Reading a nanobody interface, swap by swap

The target is a GIY-YIG domain-containing protein from Photobacterium, possibly just one domain of it. The site spans strands, loops and neighbouring helices, and the binder is a nanobody. All structures and binding effects here are computed, and none is measured.

Target sequence: MSEQQSDLESSESSLNTEKLWYVYLIRTRSNSLYCGVTVDVERRFKQHQTGKQGAKSLKGKGPLTLAWSECIGNKRQAMQIEYRIKRLVKAKKEALIQGKWQVTSLLDSI

Starting nanobody: QVQLVESGGGSVQPGESLRLSCQASGRPVRNYIVAWYRQAPGKQRELVARIDLLGAAEYGDSAWGRFTISRDNTRNTVYLQMTSLNVEDTAVYYCNGLRQRYTPTGEVEDYWGRGTQVTVSS

Numbering runs sequentially along each chain. Every swap is in the binder, and each design is compared with the parent, the best design so far.

Problem: Are L53->F in CDR2 and Y102->F in CDR3 together likely to harm binding?

Solution: Yes, likely harmful, so the parent stays. L53 rests against target I72 and T104. Y102 lies along target L66, A67 and W68, with a backbone hydrogen bond to S69. The variant cannot be placed reliably, and neither swap can be singled out.

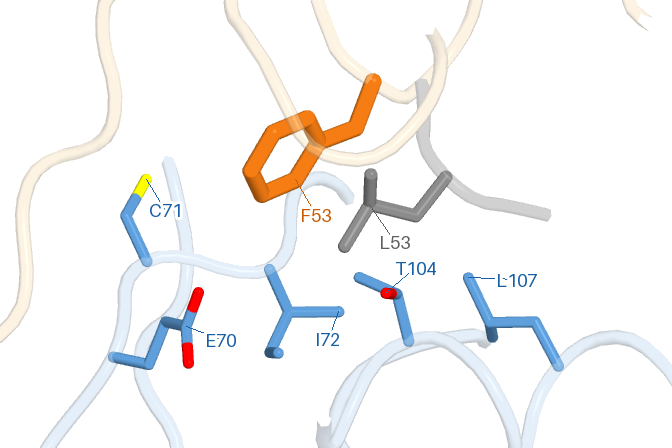
L53->F near target I72 and T104, with the old side chain gray, the new one orange and target residues blue. Dashes in these pictures mark polar contacts in a single prediction; a bond that most other predictions lack is treated as absent in the text.

Problem: Evaluate A56->I in CDR2: is the predicted binder better, worse or equivalent?

Solution: Worse. A56 touches target Q77. Isoleucine may be too bulky here, but its binding arrangement is too uncertain to tell.

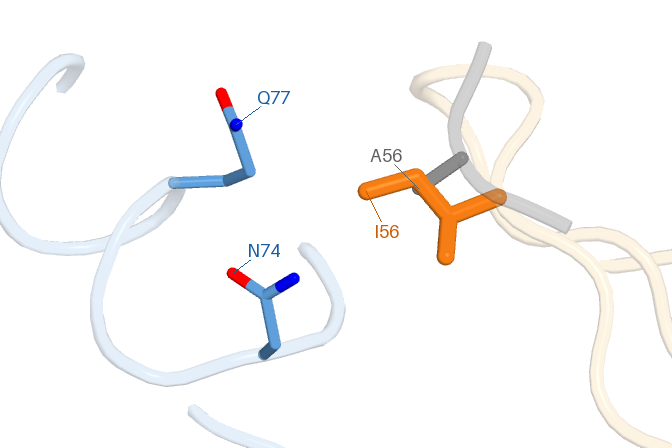
A56->I beside target N74 and Q77.

Problem: Up, down or flat: predicted binding after L54->W in CDR2?

Solution: Down. L54 nestles among target Q77, Q80 and L107, and its backbone hydrogen-bonds to Q77. Tryptophan gives no dependable placement, perhaps because its broad ring fits these helices poorly.

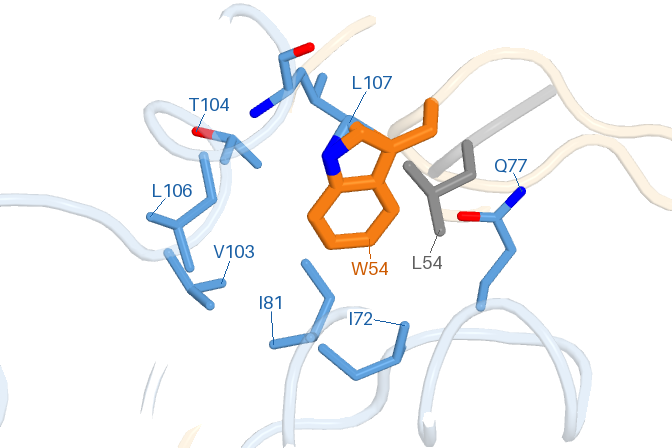
L54->W among target Q77, I81 and L107.

Problem: Would you call D52->G in CDR2 with Q100->V in CDR3 a gain or a loss for predicted binding?

Solution: A large gain, and this becomes the parent. D52 touches target G73 and hydrogen-bonds to the backbone of N74, whereas glycine only grazes I72 and Q77. V100 gives up glutamine's hydrogen bond to target Y22, but keeps touching that ring, keeps the backbone bond to C71 and adds packing there. Valine suits strand pairing, and glycine may let CDR2 settle closer, but the credit cannot be divided.

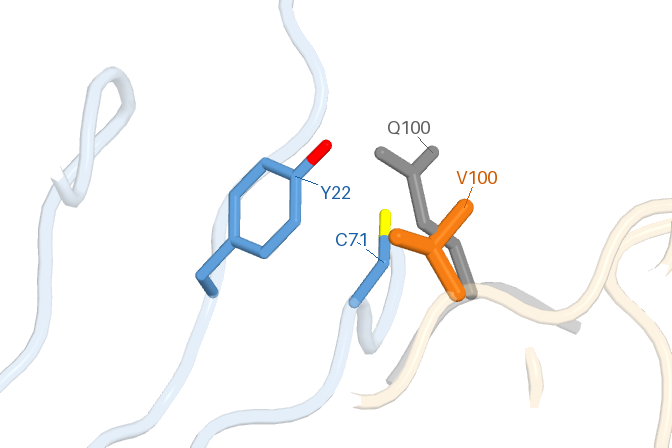
Q100->V beside target Y22 and C71.

Problem: Is T103->S in CDR3 expected to weaken or strengthen binding?

Solution: To strengthen it, and the swap is kept. Both residues merely brush target A67, W68 and I97, so the contacts do not explain the gain.

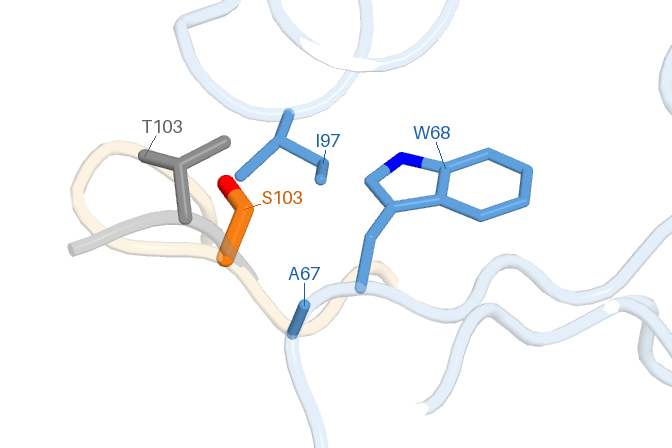
T103->S near target A67, W68 and I97.

Problem: With A56->V, is modelled binding tightened or loosened?

Solution: Tightened, by the look of it, and the swap is carried forward. Valine keeps alanine's contact with target Q77, and binder E58 now reaches target N74. A little extra bulk may fill space where isoleucine is too long, although isoleucine was tried in a different parent.

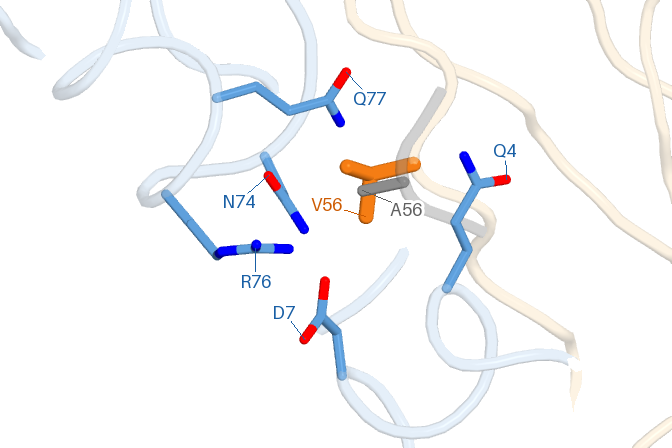
A56->V near target N74, R76 and Q77.

Problem: Is L53->W likely to harm binding?

Solution: Yes, likely very harmful. In this parent, L53 touches target I72 and T104, and its backbone bonds to I72 and Q77. Tryptophan spreads onto target E70 and V103 but loses both bonds. Binder N31 also loses its bond to target T104, and binder L54 its bond to Q77 and contact with I81. The ring seems to pry its neighbours away.

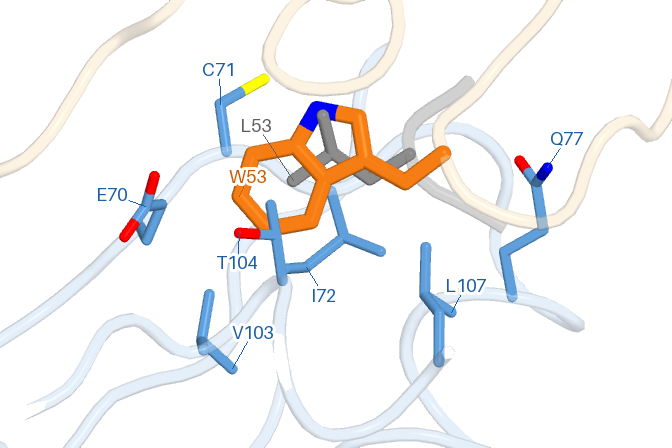
L53->W among target E70, I72, V103 and T104.

Problem: Evaluate L54->H: is the predicted binder better, worse or equivalent?

Solution: Much worse. Histidine still touches target Q77 and L107 and hydrogen-bonds to Q80, while binder E58 gains a bond to target N74. However, leucine's contact with target I81 and backbone bond to Q77 disappear. As with tryptophan, a flat ring appears to be a poor substitute in this partly greasy spot.

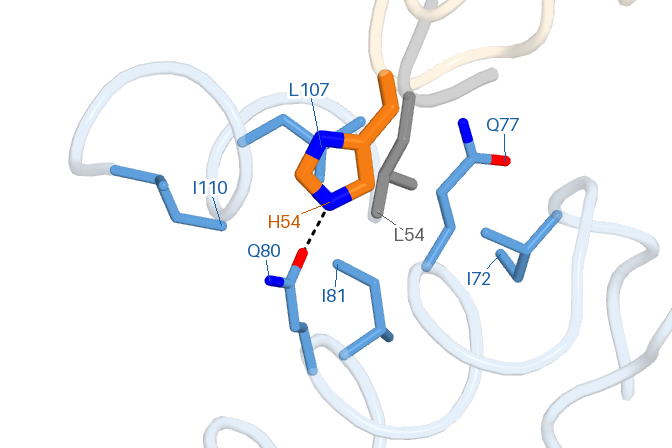
L54->H among target Q77, Q80, I81 and L107.

Problem: Up, down or flat: predicted binding after V108->I in CDR3?

Solution: Flat, so the parent stays. Neither residue holds a lasting contact with the target. A new contact between binder L47 and target T17 brings no evident benefit.

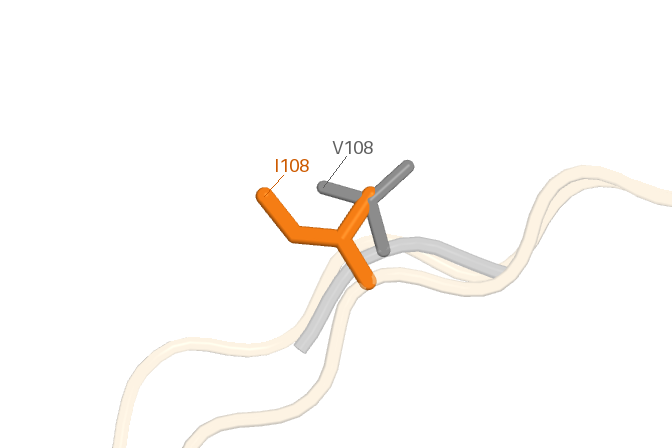
V108->I, with no target residue close enough to draw.

Problem: In your view, is L54->I with R101->Y in CDR3 a gain or a loss for predicted binding?

Solution: A large loss. I54 touches the same target residues as leucine but lacks the backbone bond to Q77. Y101 lies against target E70, as arginine does, without the positive charge. Binder V100 also loses its packing against target C71. Either swap, or both, could be responsible.

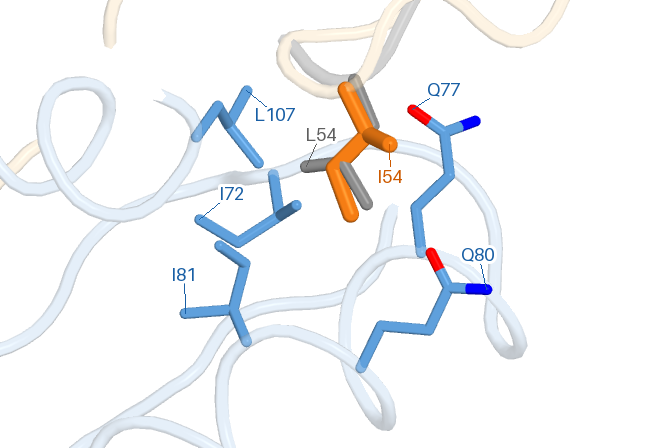
L54->I among target Q77, Q80, I81 and L107.

Problem: Are N31->H in CDR1 and G106->S in CDR3 together expected to weaken or strengthen binding?

Solution: To strengthen it, and both join the parent. H31 preserves asparagine's hydrogen bond to target T104 and adds contact with Q102. Binder position 106 stays clear of lasting contact, but binder S103 gains a bond to the backbone of target I97, while V100 loses packing against C71. Histidine's extra surface may help, or serine may steady the loop. Neither is tested alone.

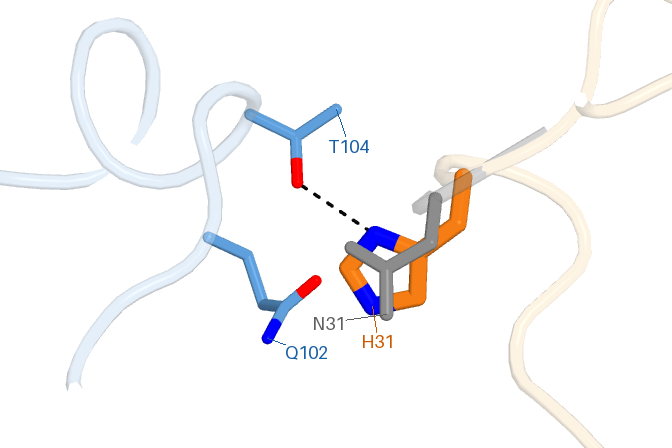
N31->H beside target Q102 and T104.

Problem: With I33->V in CDR1, is modelled binding tightened or loosened?

Solution: Seemingly neither, and isoleucine stays. I33 sits against target L20, C71 and I72, which the shorter valine only skims. New contacts may compensate: binder L47 meets target E18, and binder R50 bonds to the backbone of target T17.

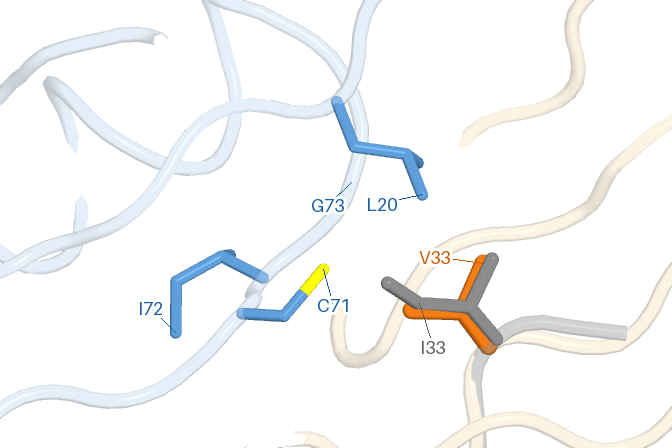
I33->V near target L20, C71, I72 and G73.

Problem: Is R101->Y on its own likely to harm binding?

Solution: Yes, likely harmful. Both side chains touch target E70, so the contacts alone show no cause. Arginine's positive charge plausibly suits that acidic neighbour better than a neutral ring does.

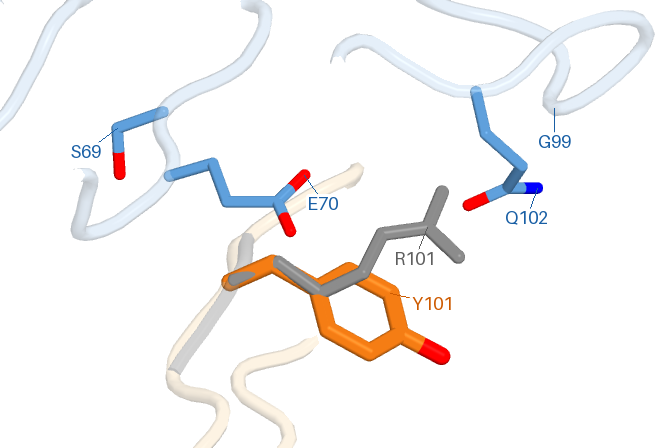
R101->Y near target S69, E70 and Q102.

Problem: Evaluate R101->E: is the predicted binder better, worse or equivalent?

Solution: Much worse. The nanobody shifts, and glutamate leaves target E70 for a faint contact with L88. Binder H31 loses target Q102 and T104, and binder S103 loses its bond to I97. Repulsion from E70 would fit the trend, with positive best, neutral worse and negative worst.

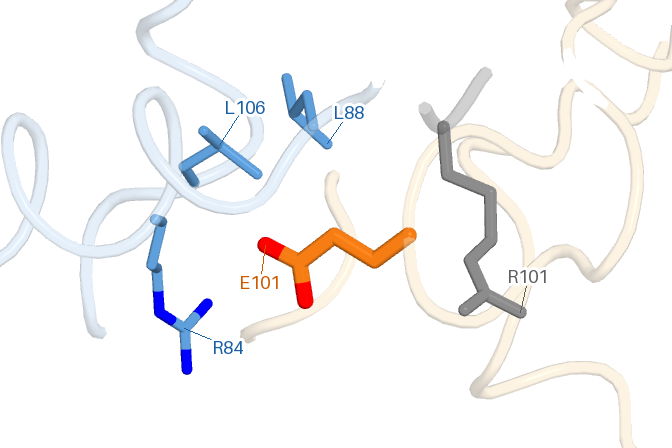
R101->E near target R84, L88 and L106, with the old binder laid onto the new pose.

Problem: Up, down or flat: predicted binding after I33->G?

Solution: Far down. Packing against target L20, C71 and I72 gives way to a backbone bond with E70, and the nanobody moves. Binder R50 finds target Y22 and binder L53 finds E70 and C71, but binder R30 loses its salt bridge to D108, and L53 and L54 lose their bonds to Q77. Valine apparently leaves enough side chain to seat the binder, while glycine does not.

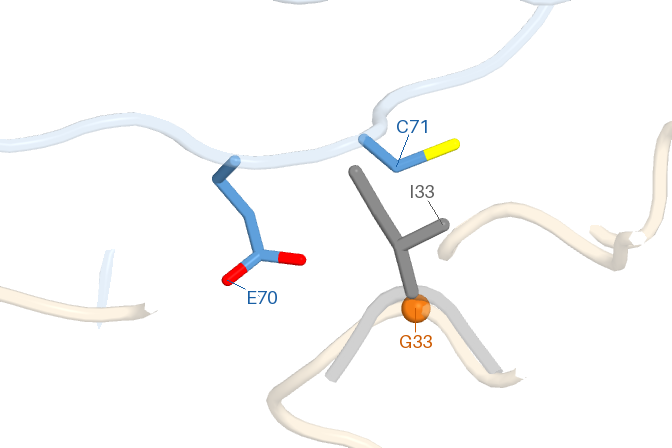
I33->G near target E70 and C71, with the old binder laid onto the new pose.

Problem: Would you judge G52->F with V100->Q a gain or a loss for predicted binding?

Solution: A large loss. Q100 restores the hydrogen bond to target Y22 and keeps the backbone bond to C71. Where glycine makes only glancing contacts, F52 presses against target L20 and G73. Binder I33 loses target C71 and I72, and binder R50 loses L20. Crowding by the ring is plausible, but the swaps are not separated.

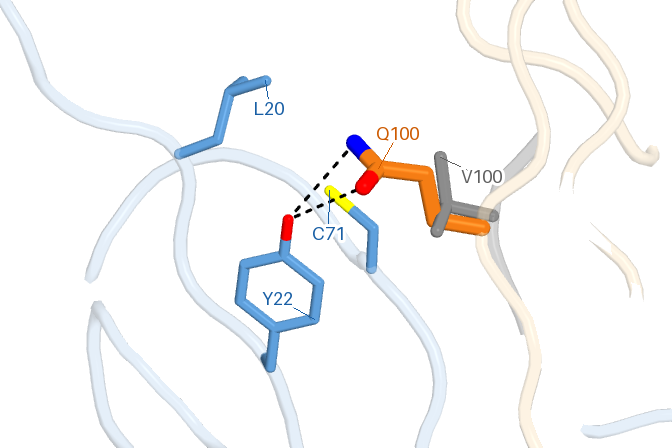
V100->Q near target L20, Y22 and C71.

The best design overall carries N31->H, D52->G, A56->V, Q100->V, T103->S and G106->S. It is predicted to bind far better than the start, with a confidently modelled interface.

Final nanobody: QVQLVESGGGSVQPGESLRLSCQASGRPVRHYIVAWYRQAPGKQRELVARIGLLGVAEYGDSAWGRFTISRDNTRNTVYLQMTSLNVEDTAVYYCNGLRVRYSPTSEVEDYWGRGTQVTVSS

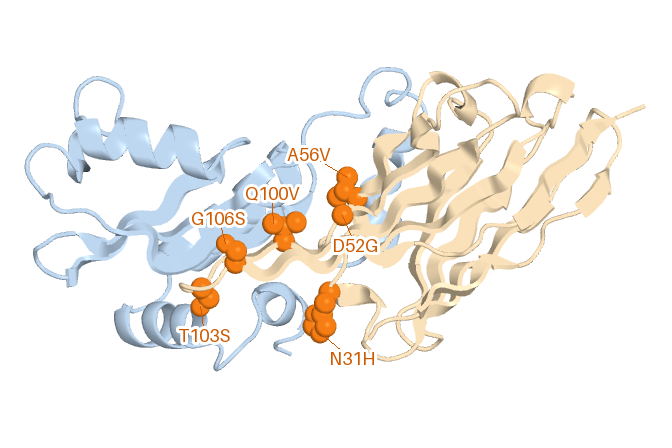
The final complex, with the target pale blue, the binder pale orange and side chains that differ from the start as orange spheres.

The predictions favor a binder that follows the target's strand from S69 to I72, with backbone bonds from binder positions 53, 100 and 102. They favor leucines at binder 53 and 54, covering target I72, T104, I81 and L107 while their backbones hold Q77. Binder 33 needs isoleucine or valine over target L20, C71 and I72, and valine suits binder 56 beside Q77. Glycine at binder 52 with valine at 100 is favored as a pair, as is histidine at 31 with serine at 106, and serine is preferred to threonine at 103.

Around this core, the best model has binder R99 and R101 at target E70, and binder R30 at target D108. The predictions argue against rings at binder 53 or 54, isoleucine at 56, glycine at 33, tyrosine or especially glutamate at 101, and phenylalanine at 52 combined with glutamine at 100.